# Editing a minibinder against a Halomonas DUF1850 protein

The target is a DUF1850 domain-containing protein from Halomonas.

Target sequence: MPALLSCLSVVAMADPAPARLEVLDADDEPLVALAMPEGGRWCLEWNHSVEGFAVLDCYRHDEGRMVLERSHLPDFAAGLDHVLGRGRQVSDGQGGYWIEDIDEPVPGNAYVLRVGSMRVDHRLVVGTRRVSLSALAAGERVTVRLSSADDARE

Starting minibinder sequence: MSLEEKAEEIENYVREHPGVSIKELVEKFGAEAALYYYRNTSEDSSLLIIIYLRRKLEEEKKQ

Co-folded model of the target and the binder:
């Protein structure tokens, strides 16, 4: 008789990993992977190449989708909320503005980013964390995507 | 004029008029050229701008 009546069971990994925000290089290899559960938020932030102020595109994980929810933009982008048919423009008083309540789902939960130089410094912002994409992949095209737990098993 | 040549014109125009709106660029150069510029040349491409230009181009093609 085995002495293991109350045996140590092999841990069943029934729960999948939470959804992740990933940045993939041209070979689909992950450069960044961050937990991004339901309701999680992040921004892509960079320095405007001419004016130097921060530009942000900000997203939320909403029911399995990457949703663009608000952006901070220079004046040259004024009027974009009108054409989208939603969103609310709020001036920052310093030559830029926020477009809030955009709520635009990103098709395929992914988009391609041309990563700028360190002067531009494209970076992911999640809460207080900042991850510079320009330090990792300046001048390259990367894919920013929101994956599900099922996608993580690949 | 090719899209590449139009995108170069847009780049020069933006350099000379750094506050130019996306609406003005579409009015002057068309949505297709502006979309090409933001996808292939600009370091300040925003996904919001890309979405706007895609929709504008679709609207132009339906007319």
């Amino acid at each position: 008789m085995p002495a293991l009546l109350s045996c140590l069971s092999v841990v069943a990994m029934a729960d999948p990993a939470p959804a992740r925000l990933e940045v993939l290089d041209a070979d689909d290899e992950p450069l960044v992977a961050l937990a991004m559960p339901e309701g999680g938020r992040w921004c892509l932030e960079w320095n405007h190449s001419v004016e130097g102020f921060a530009v942000l595109d900000c997203y939320r994980h909403d029911e399995g989708r990457m949703v663009l929810e608000r952006s901070h933009l220079p004046d040259f982008a004024a009027g974009l909320d009108h054409v989208l048919g939603r969103g609310r423009q709020v001036s920052d008083g310093q030559g830029g503005y926020w477009i809030e309540d955009i709520d635009e789902p990103v098709p395929g939960n992914a988009y391609v980013l041309r990563v700028g130089s360190m002067r531009v410094d494209h970076r992911l912002v999640v809460g207080t964390r900042r991850v510079s994409l320009s330090a990792l992949a300046a001048g390259e095209r990367v894919t920013v995507r929101l994956s599900s737990a099922d996608d993580a098993r690949e | 004029m090719s899209l590449e040549e139009k995108a170069e014109e847009i780049e020069n125009y933006v350099r000379e008029h750094p506050g130019v709106s996306i609406k003005e660029l579409v009015e002057k150069f068309g949505a297709e050229a502006a979309l090409y510029y933001y996808r292939n040349t600009s370091e300040d491409s925003s996904l919001l701008i890309i979405i706007y230009l895609r929709r504008k181009l679709e609207e132009e093609k339906k007319q």

Every structure and outcome here comes from comparing computed models of the complex, and none is measured.

1. How is the favorability of binding affected by p.Val20Leu/p.Leu47Gln? The binder's loop residue Val20 grazes target Phe76, while Leu47, in helix 4, rests against target Tyr59, Val106 and Tyr111 and makes a backbone hydrogen bond to Asp57. Predicted favorability goes up, and this becomes the working design. Leu20 still only grazes Phe76. Gln47 keeps the Asp57 and Tyr111 contacts, and neighboring binder Leu48 gains target Leu73 and Ile99. That added hydrophobic packing may explain the improvement, though neither edit can be credited alone.

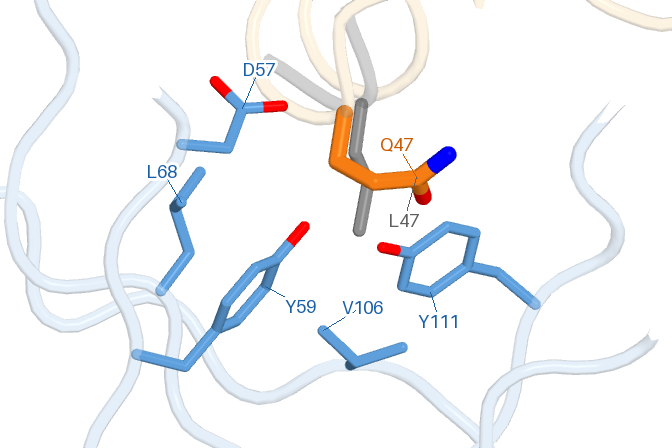
The p.Leu47Gln edit, with the old side chain gray, the new one orange, and target residues including Asp57, Tyr59 and Tyr111 blue. Here and below, any dashes link polar atoms that lie close in one sampled model; the text goes by what most predictions agree on, which may be fewer bonds.

2. How would you describe the impact of p.Gly19His/p.Arg55Lys? The backbone of binder Gly19, in a loop, hydrogen-bonds to target Glu51. Arg55, in helix 4, touches target Leu84, bonds to its backbone, and forms a salt bridge with Glu104, but lies near the target's similarly charged Arg86. The predicted impact is negligible, so neither edit is kept. Both hydrogen bonds and the salt bridge disappear while the like charges stay close, suggesting that these bonds contribute little overall.

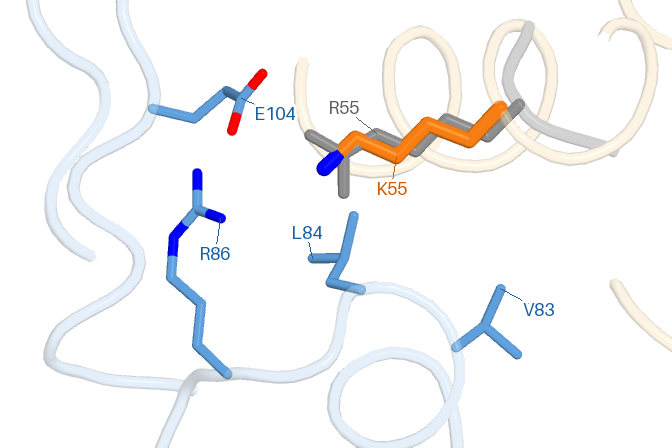
The p.Arg55Lys edit beside target Leu84, Arg86 and Glu104.

3. What's the binding verdict on p.Tyr52Phe? Binder Tyr52, in helix 4, lies against Leu80 and Val83 on a helical part of the target. The prediction is no real change, and tyrosine stays. Phenylalanine holds both contacts, so the aromatic ring probably does the work on this nonpolar patch, with little help from the hydroxyl.

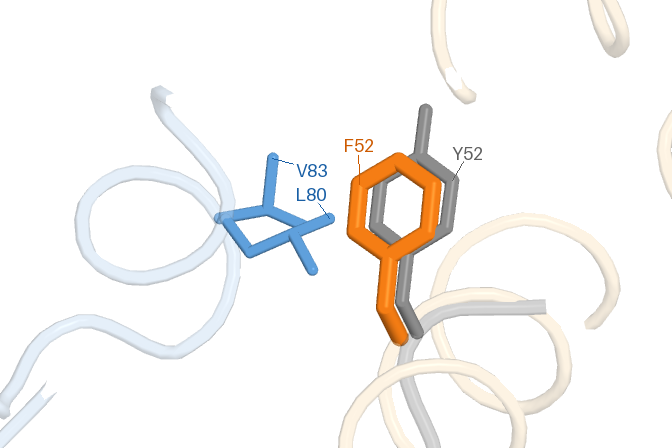
The p.Tyr52Phe edit with target Leu80 and Val83.

4. What does p.Glu43Tyr do to the favorability of binding? Binder loop residue Glu43 touches target Gly116 and Val120, hydrogen-bonds to the Ser117 backbone, and uses its own backbone to bond with His122. Computed favorability rises, and Tyr43 joins the working design. It keeps the His122 bond, hydrogen-bonds to target Arg114, and lies along Arg114, Val115 and Gly116. Binder Ile51 also picks up target Leu84. A broad ring with a polar tip plausibly covers this stretch better than a flexible carboxylate side chain.

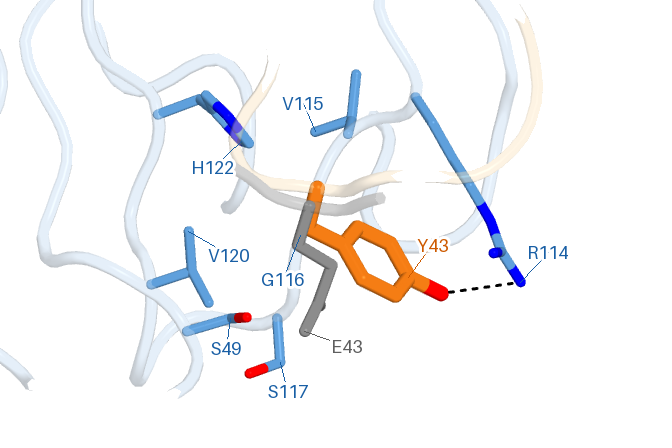
The p.Glu43Tyr edit among target Arg114, Val115, Gly116 and His122.

5. What impact does p.Val14Ala/p.Arg54Glu have? Binder Val14, in helix 1, has no lasting contact with the target, and Arg54, in helix 4, only brushes target Glu104 and Pro107. The modelled impact is negligible, and both edits are dropped. Ala14 skims target Val50, Glu54 has no stable partner, and binder Ser21 gains target Phe76. The edited positions seem too peripheral for even a charge reversal to matter.

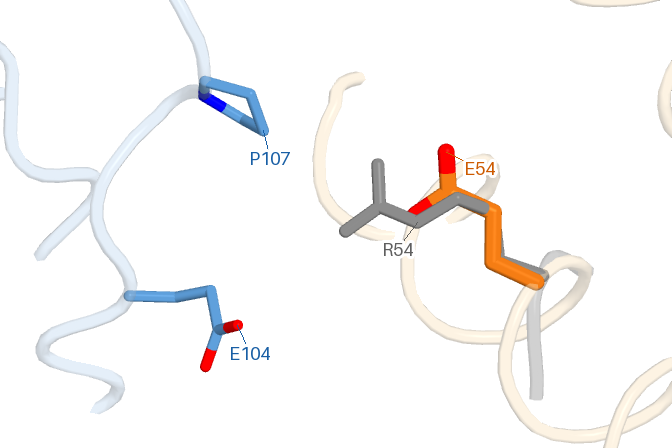
The p.Arg54Glu edit near target Glu104 and Pro107.

6. What's the verdict on p.Thr41Asn/p.Gln47Phe? Binder Thr41, in helix 3, bonds through its backbone to target Arg114. Gln47 does likewise with target Asp57 and also touches Tyr111. Predicted binding shows no real change, so the working design stands. Both backbone bonds survive, while Phe47 trades Tyr111 for target Leu68, Val106 and Pro107. The exchange appears to be roughly even.

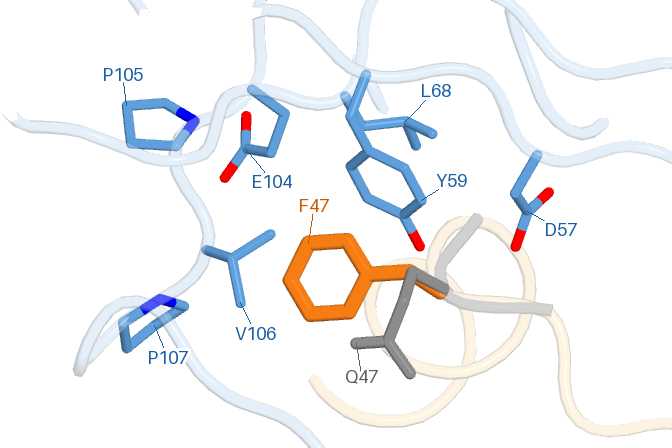
The p.Gln47Phe edit with target Asp57, Leu68, Val106 and Pro107.

7. How does the favorability of binding respond to p.Thr41Glu? Binder Thr41 meets the target through its backbone hydrogen bond to Arg114. Predicted favorability is unaffected, and the edit is set aside. Glu41 retains that bond and adds a salt bridge to the same arginine. Charged groups must shed water to pair up, which may cancel the benefit here.

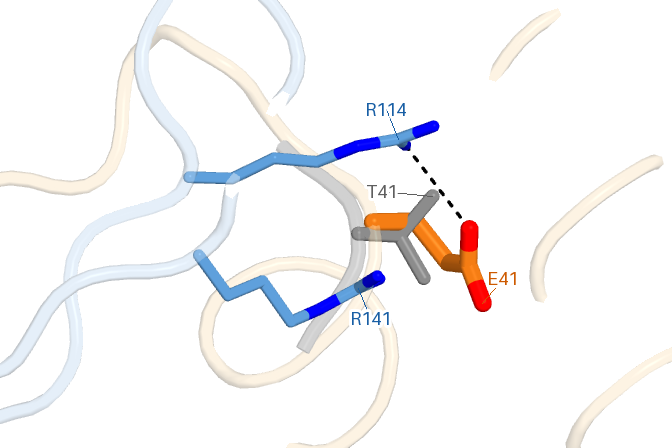
The p.Thr41Glu edit beside target Arg114 and Arg141.

8. How would you describe the effect of p.Ser21Gly/p.Leu48His? Binder loop residue Ser21 has no regular partner, whereas Leu48, in helix 4, nestles among target Ser71, Leu73, Ile99 and Ile102. The expected effect on binding is negative, and the pair is discarded. Gly21 brushes target Phe76, and binder Ser46 gains target Trp46. His48 loses Ser71 but adds target Leu80 and Leu84. Placing a polar ring among these greasy side chains is probably costly, although glycine could also loosen the loop.

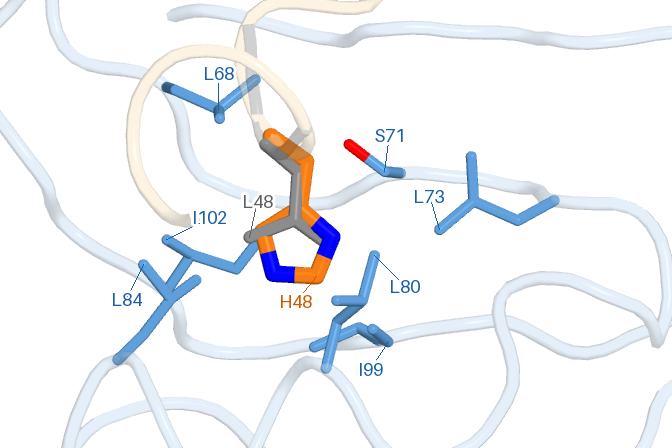
The p.Leu48His edit among target Leu73, Leu80, Leu84, Ile99 and Ile102.

9. What's the binding verdict on p.Arg54Lys? Binder Arg54 reaches just far enough from helix 4 to skim target Glu104 and Pro107. The models show no real change, and arginine remains. Lys54 keeps the positive charge and a faint contact with Pro107, again suggesting that little depends on this side chain.

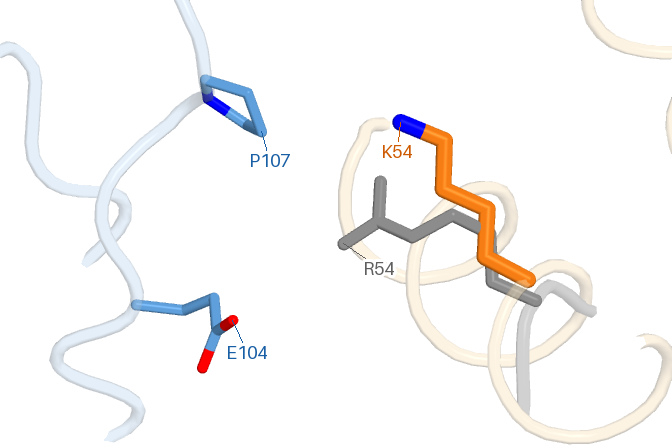
The p.Arg54Lys edit near target Glu104 and Pro107.

10. How is the favorability of binding affected by p.Leu48Ala/p.Ile51Leu? In binder helix 4, Leu48 occupies the pocket formed by target Ser71, Leu73, Ile99 and Ile102, and Ile51 leans on target Leu84 and Glu104. Computed favorability is unaffected, and neither edit is adopted. Leu51 keeps the same partners, while Ala48 only grazes the pocket. The contacts don't explain why losing that packing costs so little, but a small nonpolar residue appears tolerable, at least alongside Leu51.

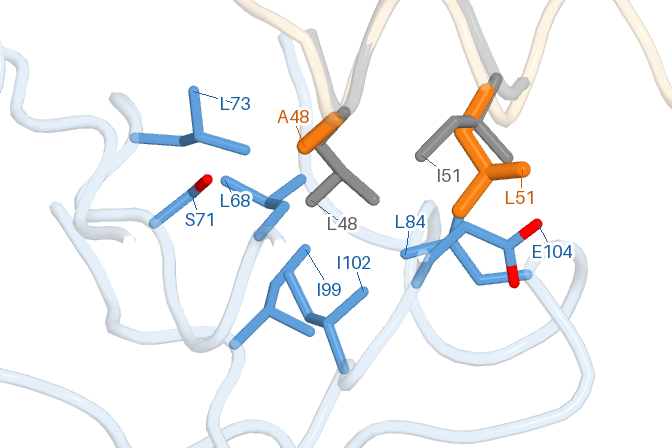
The p.Leu48Ala/p.Ile51Leu edits with target Leu73, Leu84, Ile99, Ile102 and Glu104.

11. What is the impact of p.Ile22Arg? Binder Ile22, in helix 2, sits against target Phe76. The predicted impact is negligible, so isoleucine stays. Arg22 also rests on the ring, although binder Gly19 loses its bond to target Glu51. Arginine's long side chain can presumably stand in for isoleucine at this aromatic surface.

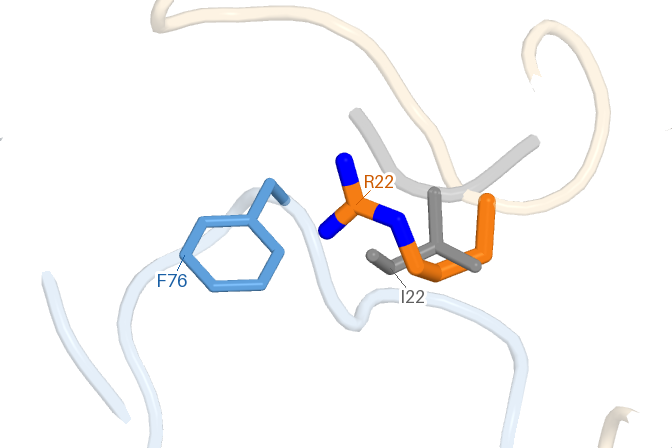
The p.Ile22Arg edit beside target Phe76.

12. What verdict does p.Arg55Glu receive? In the current working design, binder Arg55 simply lies against target Leu84. Modelled binding is indifferent to the swap, which is left out. Glu55 touches target Val83 instead. Since positive and negative side chains fare alike, the sign of the charge seems unimportant beside these nonpolar residues.

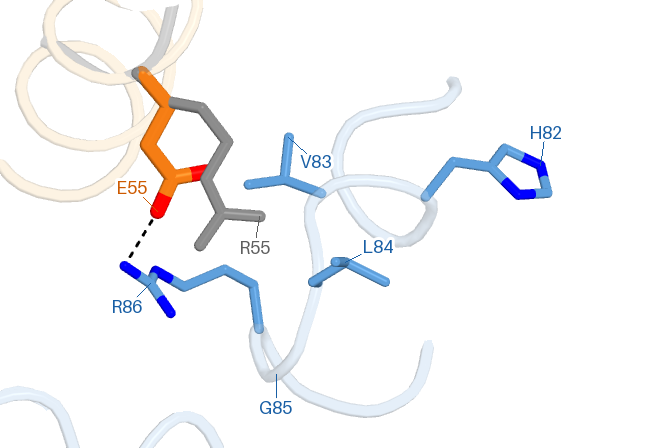
The p.Arg55Glu edit with target Val83, Leu84 and Arg86.

13. What happens to the favorability of binding with p.Thr41Glu/p.Arg55Ile? Binder Thr41 has its backbone bond to target Arg114, and Arg55 rests on target Leu84. Predicted favorability goes up, and both edits enter the working design. Glu41 keeps the bond and forms salt bridges with target Arg114 and Arg141, while Ile55 settles against target Val83. Glu41 alone makes no difference in design 7, so the gain may come from the nonpolar match at position 55, the second salt bridge, or both. Ile55 is not tested alone.

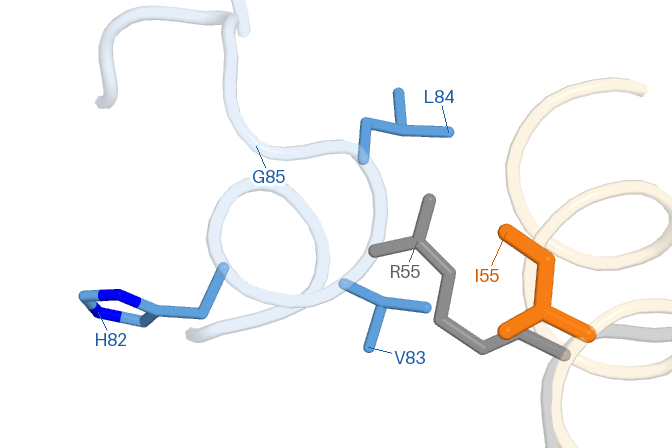
The p.Arg55Ile edit beside target His82, Val83 and Leu84.

14. How would you describe the impact of p.Asn40Phe/p.Gln47Ser? Binder Asn40, in helix 3, makes a backbone hydrogen bond to target Arg141. Gln47 makes one to target Asp57 and also contacts Tyr111. The computed impact is negative, and neither edit is kept. Both bonds persist, Phe40 adds target Val112, and Ser47 leaves Tyr111 to hydrogen-bond with target Tyr59 and touch Leu68. Losing Tyr111 is unlikely to be the whole story, since design 6 tolerates that. Serine may be too small or Phe40 poorly suited, but the contacts don't settle it.

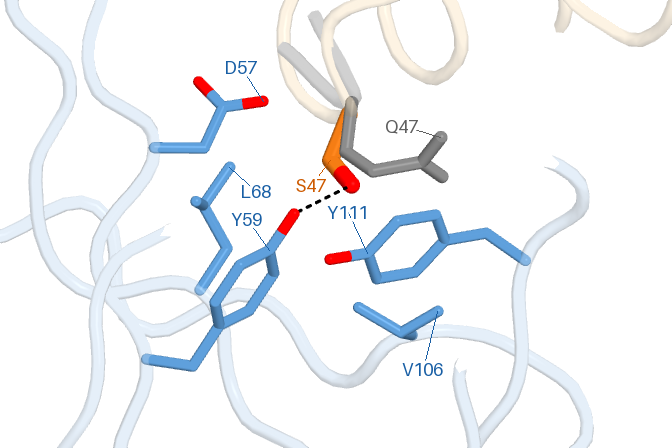
The p.Gln47Ser edit among target Asp57, Tyr59, Leu68 and Tyr111.

15. What's the binding verdict on p.Arg15Val/p.Asp44Ile? Binder Arg15, in helix 1, grazes target Val50. Loop residue Asp44 hydrogen-bonds to target Trp46 and Ser49, including the Ser49 backbone, and fits against His48 and Ser49. The verdict is strongly unfavorable, with much weaker predicted binding, and the pair is rejected. Val15 has no lasting contact, and Ile44 retains only His48. Binder Pro18 and Gly19 also lose target Val50 and Glu51, respectively. The likeliest cause is that isoleucine's side chain cannot replace aspartate's hydrogen bonds.

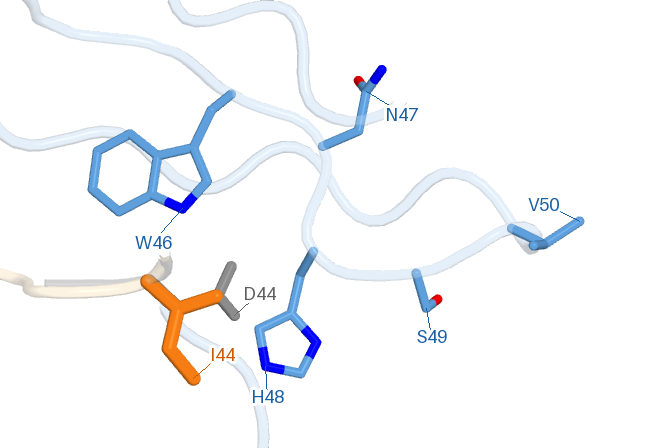
The p.Asp44Ile edit with target Trp46, His48, Ser49 and Val50.

16. How does p.Arg15Ser affect the favorability of binding? Binder Arg15 has only its glancing contact with target Val50. Predicted favorability holds steady, and the working design is unchanged. Ser15 gives up that contact with no apparent penalty. This supports the inference that replacing Asp44 drives the large loss in design 15.

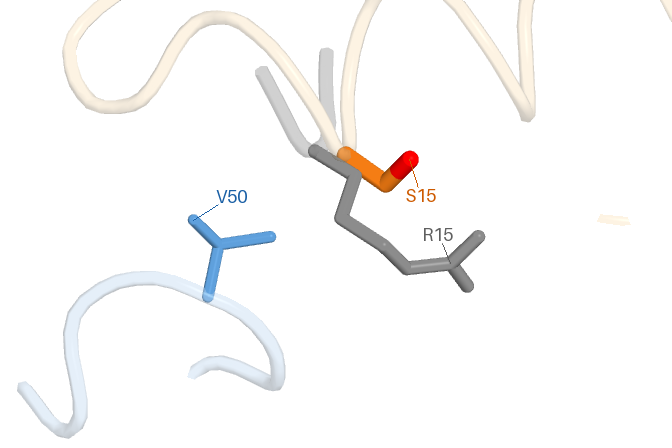
The p.Arg15Ser edit near target Val50.

17. What impact does p.Ile55Val have? Binder Ile55 presses against target Val83. The expected impact is negligible, and isoleucine is retained. Val55 reaches the same partner, though binder Leu48 loses a contact with target Leu84. Either branched, nonpolar side chain seems adequate for this spot.

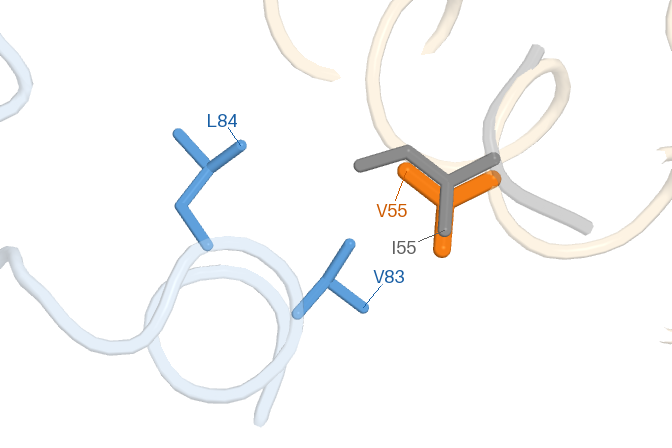
The p.Ile55Val edit beside target Val83 and Leu84.

18. What's the verdict on p.Gln47Met/p.Leu48Lys? Binder Gln47 contacts target Asp57 and Tyr111, and Leu48 is now surrounded by target Ser71, Leu73, Leu80, Leu84, Ile99 and Ile102. The verdict is unfavorable, with weaker predicted binding, so both edits are dropped. Met47 adds target Tyr59, Leu68 and Val106. Lys48 stays among the hydrophobic residues and bonds to the backbone of target Arg86, while binder Pro18 and Gly19 lose their contacts. Burying a charge probably costs more than that bond repays, echoing His48, though neither edit at position 48 is tested alone.

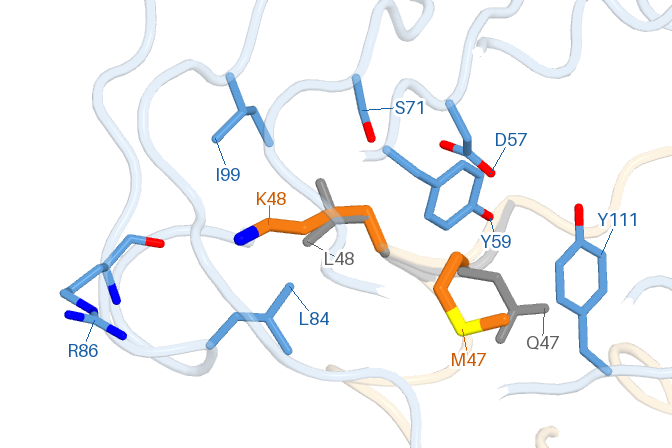
The p.Gln47Met/p.Leu48Lys edits with target Asp57, Tyr59, Leu84, Arg86 and Ile99.

The best design overall is design 13, which carries p.Val20Leu/p.Thr41Glu/p.Glu43Tyr/p.Leu47Gln/p.Arg55Ile. It is predicted to bind far better than the starting minibinder, and its interface is modelled with confidence.

Final sequence: MSLEEKAEEIENYVREHPGLSIKELVEKFGAEAALYYYRNESYDSSQLIIIYLRIKLEEEKKQ

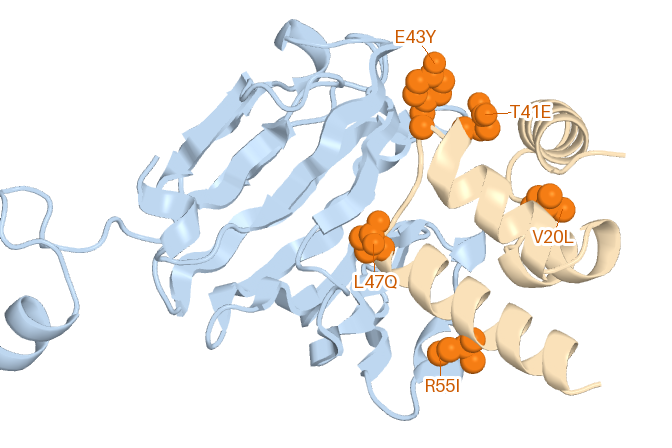
The whole final complex, with the target pale blue, the binder pale orange, and side chains that differ from the start as orange spheres.

So what does this target want from a binder? The predictions favor a hydrogen-bonding stretch at binder positions 40 to 47. Asp44 looks especially important, offering a short, polar side chain to target Trp46 and Ser49. Tyrosine at 43, lying along target Arg114 to Gly116, is the one improvement traced to a single edit. Glutamate at 41 complements target Arg114 and Arg141, though a gain appears only alongside Ile55. Binder Ser46 and the backbone at 47 hold target Asp57, with glutamine or phenylalanine both workable at 47.

Further along helix 4, the predictions favor nonpolar side chains: leucine at 48 for the pocket around target Leu73, Ile99 and Ile102, isoleucine or leucine at 51, an aromatic ring at 52 for target Leu80 and Val83, and isoleucine or valine at 55. Binder positions 15, 22 and 54 appear forgiving. Judging from paired edits, the things to avoid are a hydrophobic replacement for Asp44, a polar or charged residue at 48, and Phe40 combined with Ser47.